Client: The site on my target, an Xcc1710-like domain-containing protein from Gammaproteobacteria, mixes hydrophobic side chains with arginines and acids across helices, strands and loops. How does a nanobody cover the greasy parts while accommodating the charges beside them?

The target sequence is: MHFAEDRDIGEFAIRRYGPEGIEVNETLYPGPLLLTPERLETTGLPATLEALDEACLRPWLADRPEILLLGTGSRLRFPDPRLIAWVEAAGTGCEVMDTPAACRTWNILASDRRRVVALLFPL

The starting nanobody is: QVQLVESGGGSVQAGGSLRLSCAASGVTVRLPMMGWFRQAPGKQREFVAAISSDRGITYYADSVKGRFTITRDNAKNTMYLQMDSLKPEDTAVYYCNAEVELPGNRLGSYWGQGTQVTVSS

Structure prediction before any mutation:
């Protein structure tokens, strides 16, 4: 039997998600959350995908992360295409997927030197 | 339980190519997200590449972009890493990883045993 469970992926591992929120490490976060390899934030975020705008994202894109990973809740939904275009014009790849997919993607991409920012809307 | 087995490692001279495979077993469903990591002696494990099952979206570390290509065969739950233009700096143990959804909406992270890649100058 050749498998191992390992905690070598970044400082913030997403452990589960559900109707009550997203669990990062040992803490459940019921609302939107933003992750970088070094930070977890819950304040100053829009309550819904529809409220997401440039002003919200600008502080988090200032360091020009490689990827903005956008988890859109229980279903894949697209923000305003002009917002996606703005993110990509700033040099950041914008990946849009439902939140379960975003959680899996975050766990695999969030290693050292991976410049990923994840904005996750709850289910 | 998910079991990941890497193969295709070996020794090659700089500029050469190798193709790694990672086969997943012990699952009844397609793995949604798989990737490659590597670890050189005395260094921390680092991300190399990843691929999603649904849309085939790929991600690469800057150090390998343009030289490595990740692909997958969803029917076999197998992913591949084509490594071209190999450099001595690519010498490492390469590990297959999968991020999966478990019962209760939990996330599991599974790792293979690793396969050695050695690139000589």
């Amino acid at each position: 039997m050749h498998f191992a469970e390992d905690r070598d992926i970044g400082e913030f591992a997403i452990r589960r998600y559900g109707p009550e929120g997203i669990e990062v490490n040992e803490t459940l976060y019921p609302g939107p959350l933003l992750l970088t390899p070094e930070r977890l934030e819950t304040t100053g975020l829009p309550a819904t995908l529809e409220a997401l705008d440039e002003a919200c994202l600008r502080p988090w894109l200032a360091d020009r992360p490689e990827i903005l990973l956008l988890g859109t809740g229980s279903r894949l939904r697209f923000p305003d295409p002009r917002l996606i275009a703005w993110v990509e014009a700033a040099g950041t790849g914008c990946e849009v997927m439902d939140t379960p997919a975003a959680c899996r993607t975050w766990n695999i991409l969030a290693s050292d030197r991976r410049r990923v920012v994840a904005l996750l809307f709850p289910l | 339980q998910v079991q990941l087995v890497e193969s295709g490692g070996g020794s090659v001279q700089a500029g050469g190519s190798l193709r790694l495979s990672c086969a997943a077993s012990g699952v009844t469903v397609r793995l949604p997200m798989m990737g490659w990591f590597r670890q050189a002696p005395g260094k921390q494990r680092e991300f190399v590449a990843a691929i999603s099952s649904d849309r085939g979206i790929t991600y690469y570390a800057d150090s390998v972009k343009g030289r490595f290509t990740i692909t997958r065969d969803n029917a076999k739950n197998t992913m591949y890493l084509q490594m071209d233009s190999l450099k001595p700096e690519d010498t490492a143990v390469y590990y297959c990883n999968a991020e999966v959804e478990l019962p209760g909406n939990r996330l599991g992270s599974y790792w293979g045993q690793g396969t050695q890649v050695t690139v000589s100058s």

Consultant: Covering a hydrophobic patch is usually favorable, while burying a charge without a partner is costly, so each change needs weighing in its surroundings. All structures and binding effects here are computed predictions, not laboratory measurements. Numbering runs sequentially along each chain, without an antibody scheme, and each variant is compared with the parent sequence, meaning the best design so far.

At the start, the binder's CDR3 loop lies along target residues I14 to Y17, while all three CDRs and part of the framework meet the target helix bearing R104, T105 and I108.

Client: What happens with N97→W + L107→D, both in CDR3?

Consultant: This variant is predicted to bind far more weakly. In the parent sequence, binder N97 only grazes target I108, but binder L107 nestles against target I14, R15, Y17 and C103, with a backbone hydrogen bond to R15. The variant has no reliable pose. Putting a charge into the leucine's niche is a plausible cause, though the bulky tryptophan may contribute.

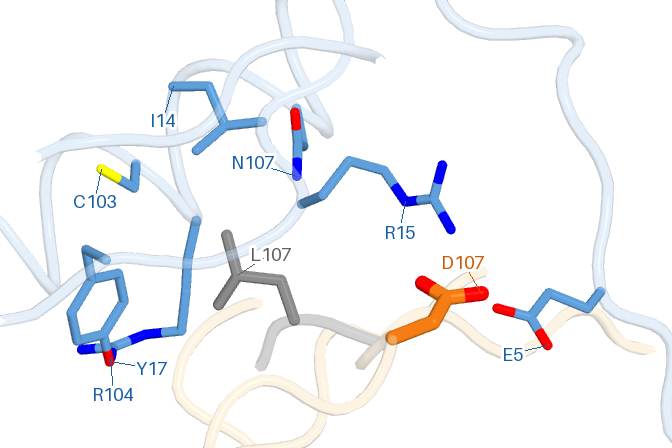
L107→D laid onto the earlier design's pose, with the old side chain gray, the new one orange and target residues including I14, Y17 and C103 blue. These views use one predicted model apiece and draw its polar contacts as dashes; a bond that most other predictions lack is treated as absent in the text.

Client: And M33→D + G104→E?

Consultant: The pair is predicted to strengthen binding and joins the parent sequence. In CDR1, M33 rested against target T105 and I108. The aspartate still touches I108, but also hydrogen-bonds to T105 and forms a salt bridge with target R104. Binder E104, in CDR3, brushes target R16, where glycine had no steady partner. Nearby, binder S53 gains a hydrogen bond to target R104. The aspartate's polar pairing looks the likelier explanation, but the two changes are not separated.

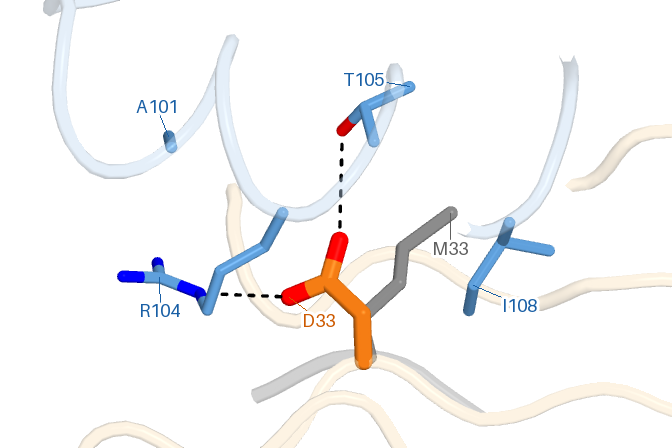
M33→D beside target A101, R104, T105 and I108.

Client: What does L107→F do?

Consultant: Predicted binding is about the same, so leucine stays. Phenylalanine keeps the leucine's contacts and backbone hydrogen bond and also reaches target R16. The niche seems to accept a larger hydrophobic group without rewarding it.

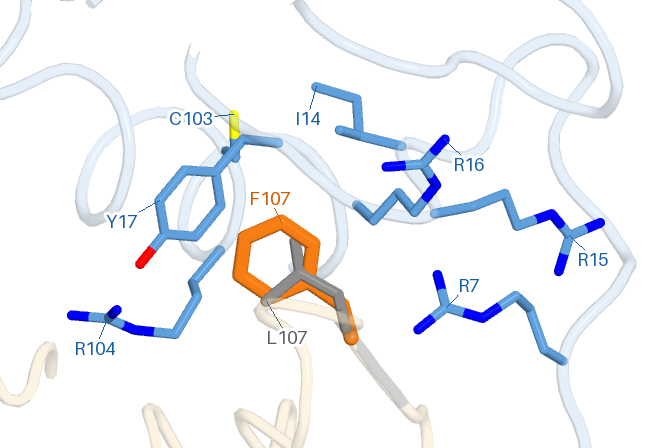
L107→F among target I14, R15, R16, Y17, C103 and R104.

Client: How about L107→M?

Consultant: Methionine is predicted to weaken binding. It touches the same target residues as leucine, so the contacts do not explain the loss. A flexible, unbranched chain may cost more to hold in place than leucine or an aromatic ring.

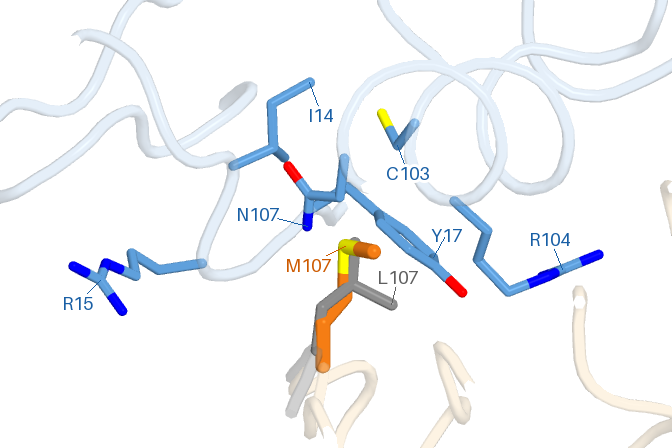
L107→M with target I14, R15, Y17, C103 and R104.

Client: Next door in CDR3, what about G108→Y?

Consultant: It is level with the parent sequence by the score and is not kept. Neither glycine nor tyrosine makes a lasting contact with the target, so the added ring apparently has little to do.

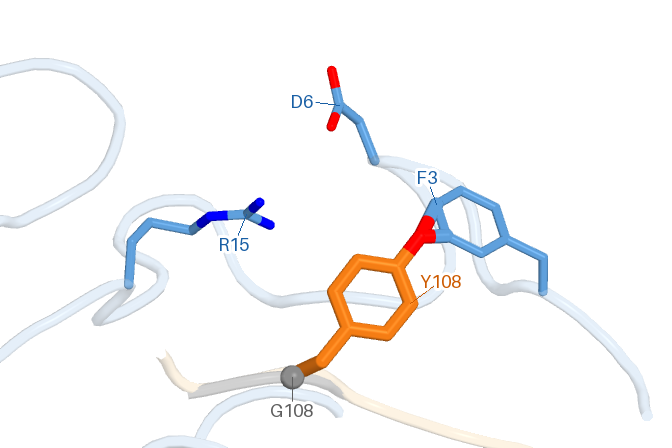
G108→Y shown with target F3, D6 and R15.

Client: How does Y59→K + L107→E fare?

Consultant: Much weaker binding is predicted, and the variant cannot be placed with confidence. Binder Y59, in CDR2, had lain against target I67, E95, T105 and L109, so two well-packed side chains become charged at once. Either could be responsible, although both variants with an acid at binder position 107 share this outcome.

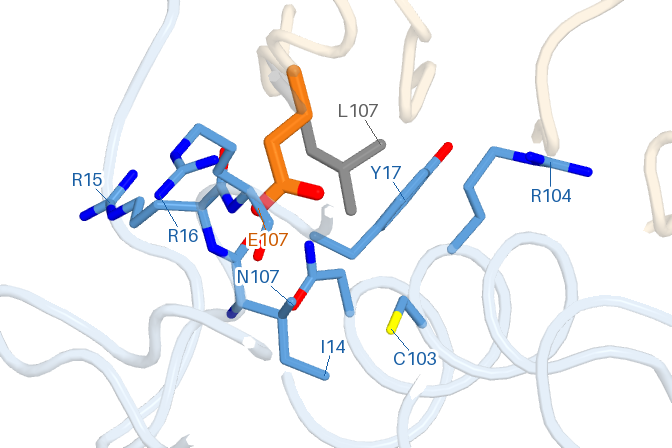
L107→E laid onto the earlier design's pose, near target I14, R15, Y17 and C103.

Client: What about I57→K + R106→D?

Consultant: They leave predicted binding essentially unchanged, and neither is carried forward. In CDR2, I57 scarcely reached target E95, whereas lysine forms a salt bridge with it. In CDR3, aspartate swaps the arginine's packing against target R16 for another salt bridge. These ion pairs may only repay the cost of taking the charges away from water.

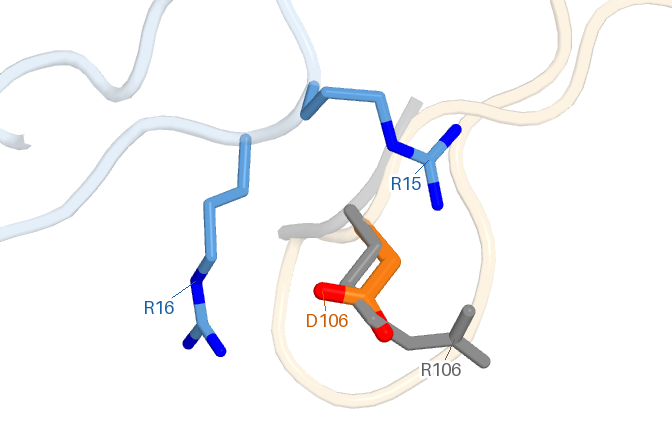
R106→D beside target R15 and R16.

Client: And N105→G in CDR3?

Consultant: This variant is predicted to bind more tightly and becomes the parent sequence. Asparagine leaned on target Y17 and shared a backbone hydrogen bond with it. Glycine loses the packing but keeps the bond, and framework F47 gains contact with target I108. Since this change comes alone, the credit is its own. Glycine can adopt backbone angles that other residues find costly, which may let the loop meet the strand with less strain.

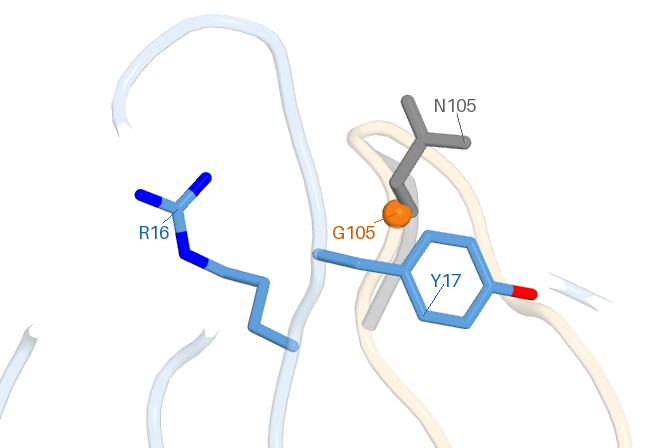
N105→G next to target R16 and Y17.

Client: What comes of E99→Q + S109→T, also in CDR3?

Consultant: There is no clear difference by the score, so the parent sequence stands. Like glutamate, glutamine lies against target R104, N107 and I108 and hydrogen-bonds to N107, suggesting that the charge is dispensable. Binder S109 skimmed target I9, and threonine adds only glancing contacts with target D6 and N107.

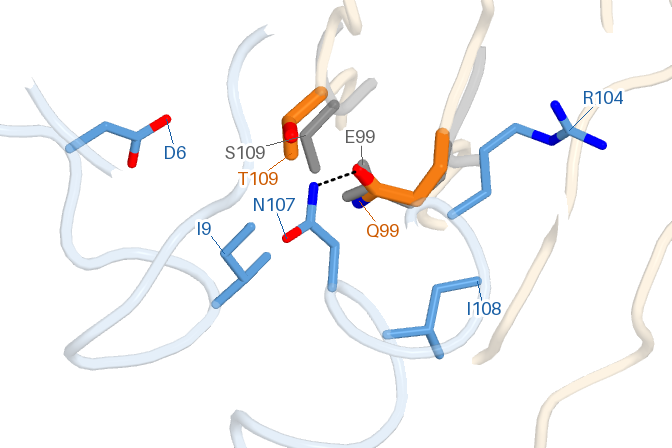
E99→Q + S109→T with target D6, I9, R104, N107 and I108.

Client: Suppose the pair is S52→V + S109→T?

Consultant: Predicted binding holds steady, and the pair is set aside. In CDR2, valine settles against target T105, which serine hardly reached, while binder position 109 still just skims target I9. Binder Y59 gains a hydrogen bond to target E95, but binder D33 and S53 lose theirs to target T105 and R104, respectively. The gains and losses may cancel.

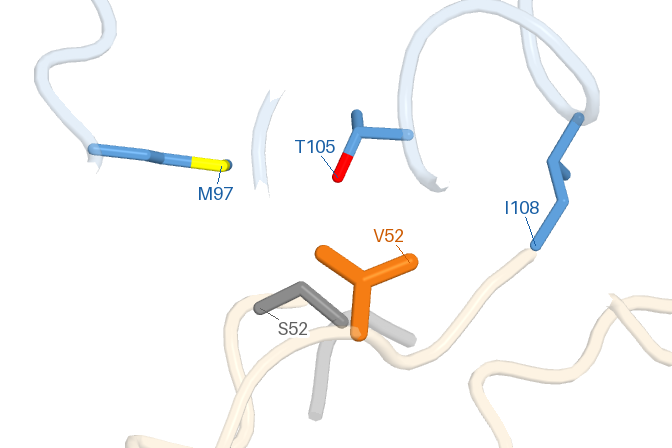
S52→V near target M97, T105 and I108.

Client: What about R30→D + D54→V?

Consultant: That combination is inferior by the score. In CDR1, R30 sat close to the like charge of target R104, and aspartate removes that pairing without finding a partner. In CDR2, position 54 trades contact with target A101 for M97. Both look reasonable chemically, and the contacts leave the loss unexplained.

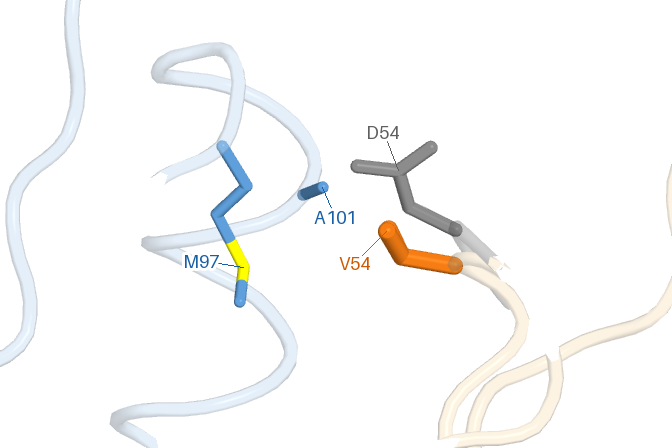
D54→V with target M97 and A101.

Client: And S52→V + S53→D?

Consultant: Together they are superior by the score, and both enter the parent sequence. Valine lightly touches target M97, T105 and I108. Binder position 53 gives up its hydrogen bond to target R104 and puts an acid near target D98, which would ordinarily seem unfavorable. Binder Y59 again gains its bond to target E95, and binder D33 loses its bond to target T105. Valine brought no gain alongside S109→T, which hints at the aspartate or the combination, but the contacts offer no clear reason.

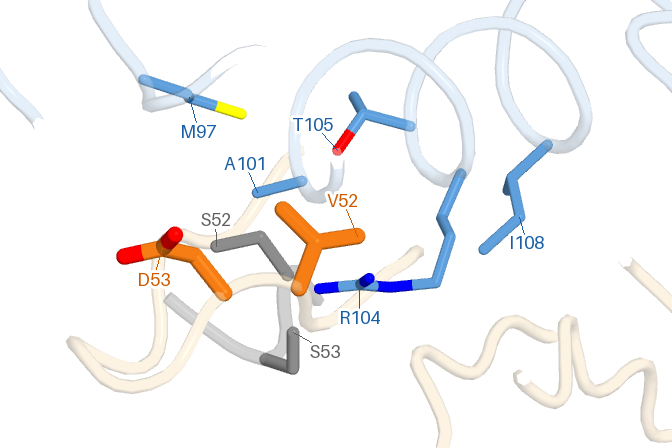
S52→V + S53→D facing target M97, A101, R104, T105 and I108.

Client: How does E99→D + G105→H compare?

Consultant: It is predicted to bind more weakly. The shorter acid keeps the glutamate's contacts, and histidine adds packing and a further hydrogen bond to target Y17, while framework F37 loses touch with target I108. The result fits a preference for glycine at binder position 105 despite the extra contacts, although shortening residue 99 could also matter.

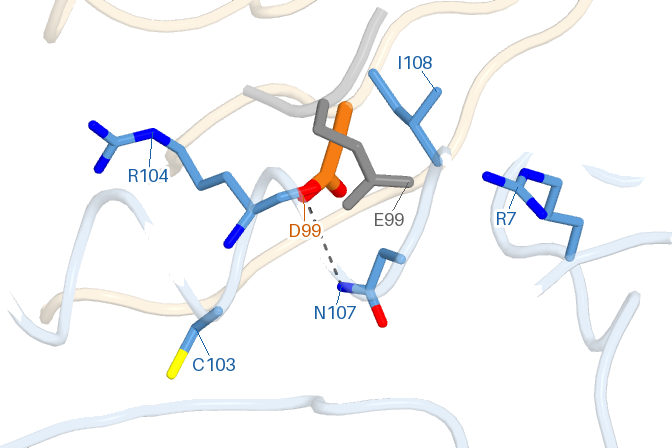
E99→D among target R7, C103, R104, N107 and I108.

Client: What does E99→S do alone?

Consultant: It makes little difference to predicted binding, so glutamate remains. Serine loses the hydrogen bond to target N107 but makes one to the backbone of target R104, and still touches R104 and I108. This position appears to allow more than one polar arrangement.

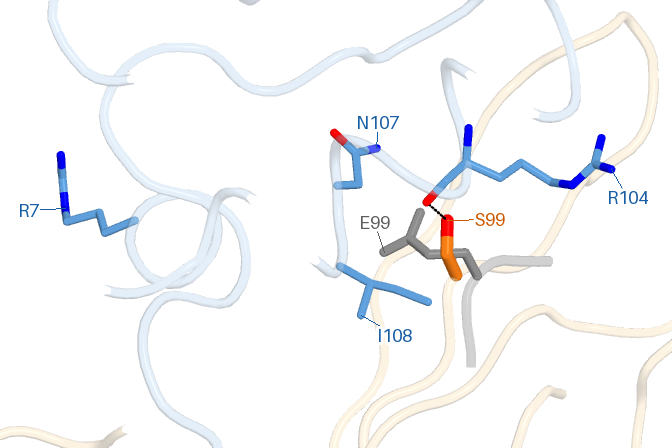
E99→S with target R7, R104, N107 and I108.

Client: In CDR1, what about R30→E + D33→W?

Consultant: These changes are predicted to weaken binding. Binder R30 had come to rest against target R104, whereas glutamate finds no steady partner. Tryptophan spreads over target A101, R104, T105 and I108, hydrogen-bonding to T105 and the A101 backbone, but the salt bridge to R104 is gone. Broader coverage may not replace that ion pair, though losing R30 may share the blame.

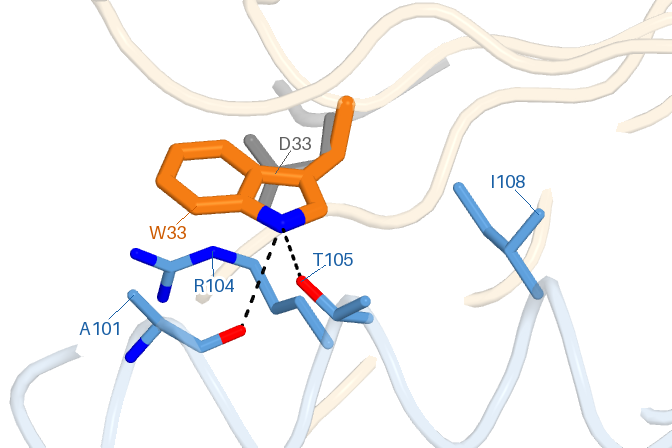
D33→W against target A101, R104, T105 and I108.

Client: And D33→N + N97→S?

Consultant: By the score, this variant is inferior. Asparagine is close to aspartate in shape and hydrogen-bonds to target R104 and T105, but being neutral it cannot make the salt bridge. Serine loses binder N97's faint contact with target I108, and binder R30 no longer touches target R104. This suggests that the charge at position 33 matters, without isolating it.

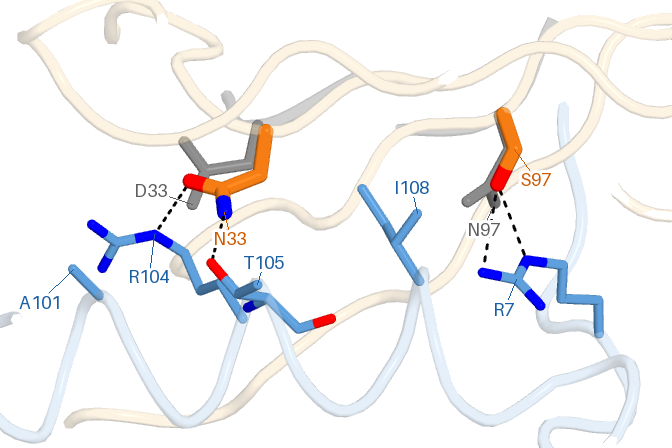
D33→N + N97→S near target A101, R104, T105 and I108.

Client: What happens with D33→M + E104→G?

Consultant: Restoring these starting residues is predicted to weaken binding greatly. Methionine touches target A101, R104 and I108 without a salt bridge. Glycine replaces the glutamate's light contacts at target R16 and Y17 with a backbone hydrogen bond to R16, and framework F47 loses its backbone bond to target D112. Every replacement of binder D33 accompanies a predicted loss, though always with a second change.

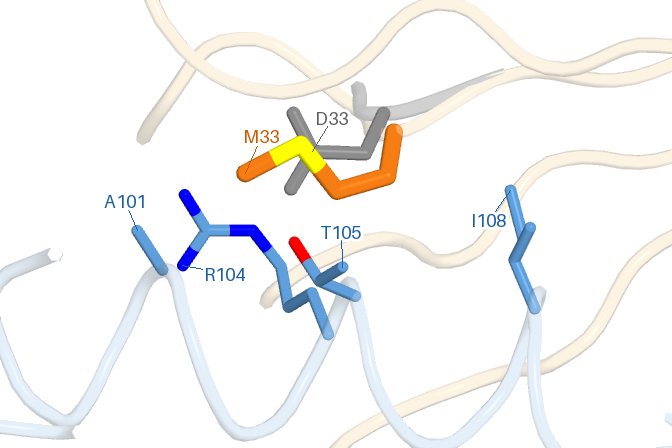
D33→M beside target A101, R104, T105 and I108.

Client: How about R55→K + G105→N?

Consultant: The variant is far inferior by the score. In CDR2, R55 hydrogen-bonded to the backbone of target V96, and lysine, despite its matching charge, holds no stable contact. Asparagine keeps the backbone bond to target Y17 and regains its packing there. The earlier single change favored glycine over asparagine, so that probably explains some of the loss, and the missing arginine bond may add to it.

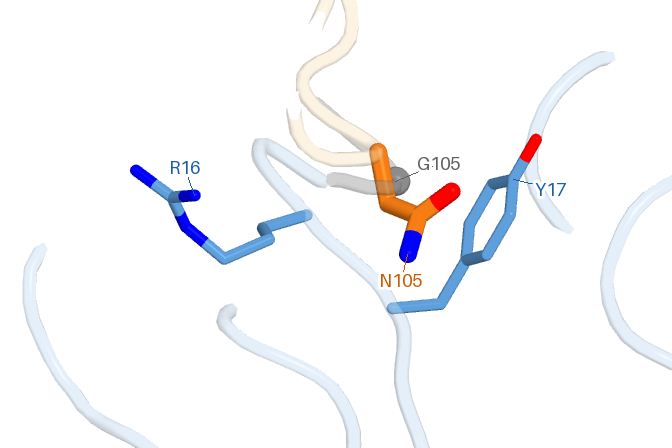
G105→N alongside target R16 and Y17.

Client: Which design comes out best overall?

Consultant: The one carrying M33→D + S52→V + S53→D + G104→E + N105→G. It is predicted to bind far more tightly than the start, and its interface is modelled with confidence.

Its sequence is: QVQLVESGGGSVQAGGSLRLSCAASGVTVRLPDMGWFRQAPGKQREFVAAIVDDRGITYYADSVKGRFTITRDNAKNTMYLQMDSLKPEDTAVYYCNAEVELPEGRLGSYWGQGTQVTVSS

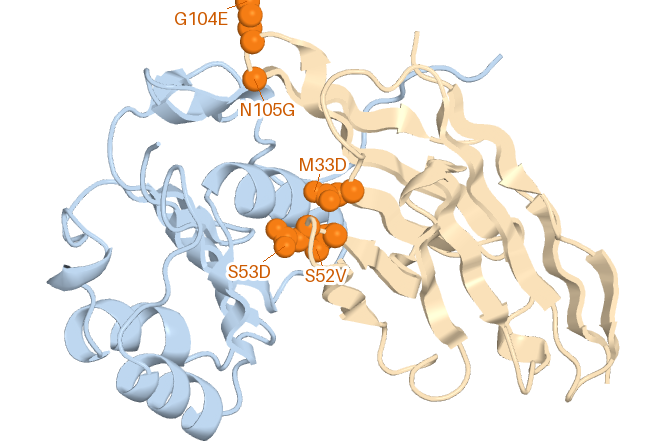
The whole final complex, with the target pale blue, the binder pale orange and side chains that differ from the start as orange spheres.

Client: So what does this target want from a binder?

Consultant: At the target helix, the predictions favor a short acid at binder position 33, paired with target R104. Along the target strand, they favor glycine at binder position 105 and leucine or phenylalanine at 107, with backbone hydrogen bonds to target Y17 and R15. Binder V52 and D53 are favored as a pair, and E104 is supported only together with D33.

The modelled interface also rests on binder aromatics F37, F47 and Y59 around target I108 and L109, on binder E101 bridging target Y17 and R104, and on binder R55 reaching the target backbone, though none of these is changed alone. Binder position 99 tolerates glutamine or serine.

The predictions argue against methionine at binder position 107 and asparagine at 105. With less certainty, because the changes come in pairs, they also disfavor acids at 107 or 30, histidine at 105, lysine at 55 or 59, and any loss of the charge at 33. Extra contacts or salt bridges do not in themselves bring tighter predicted binding.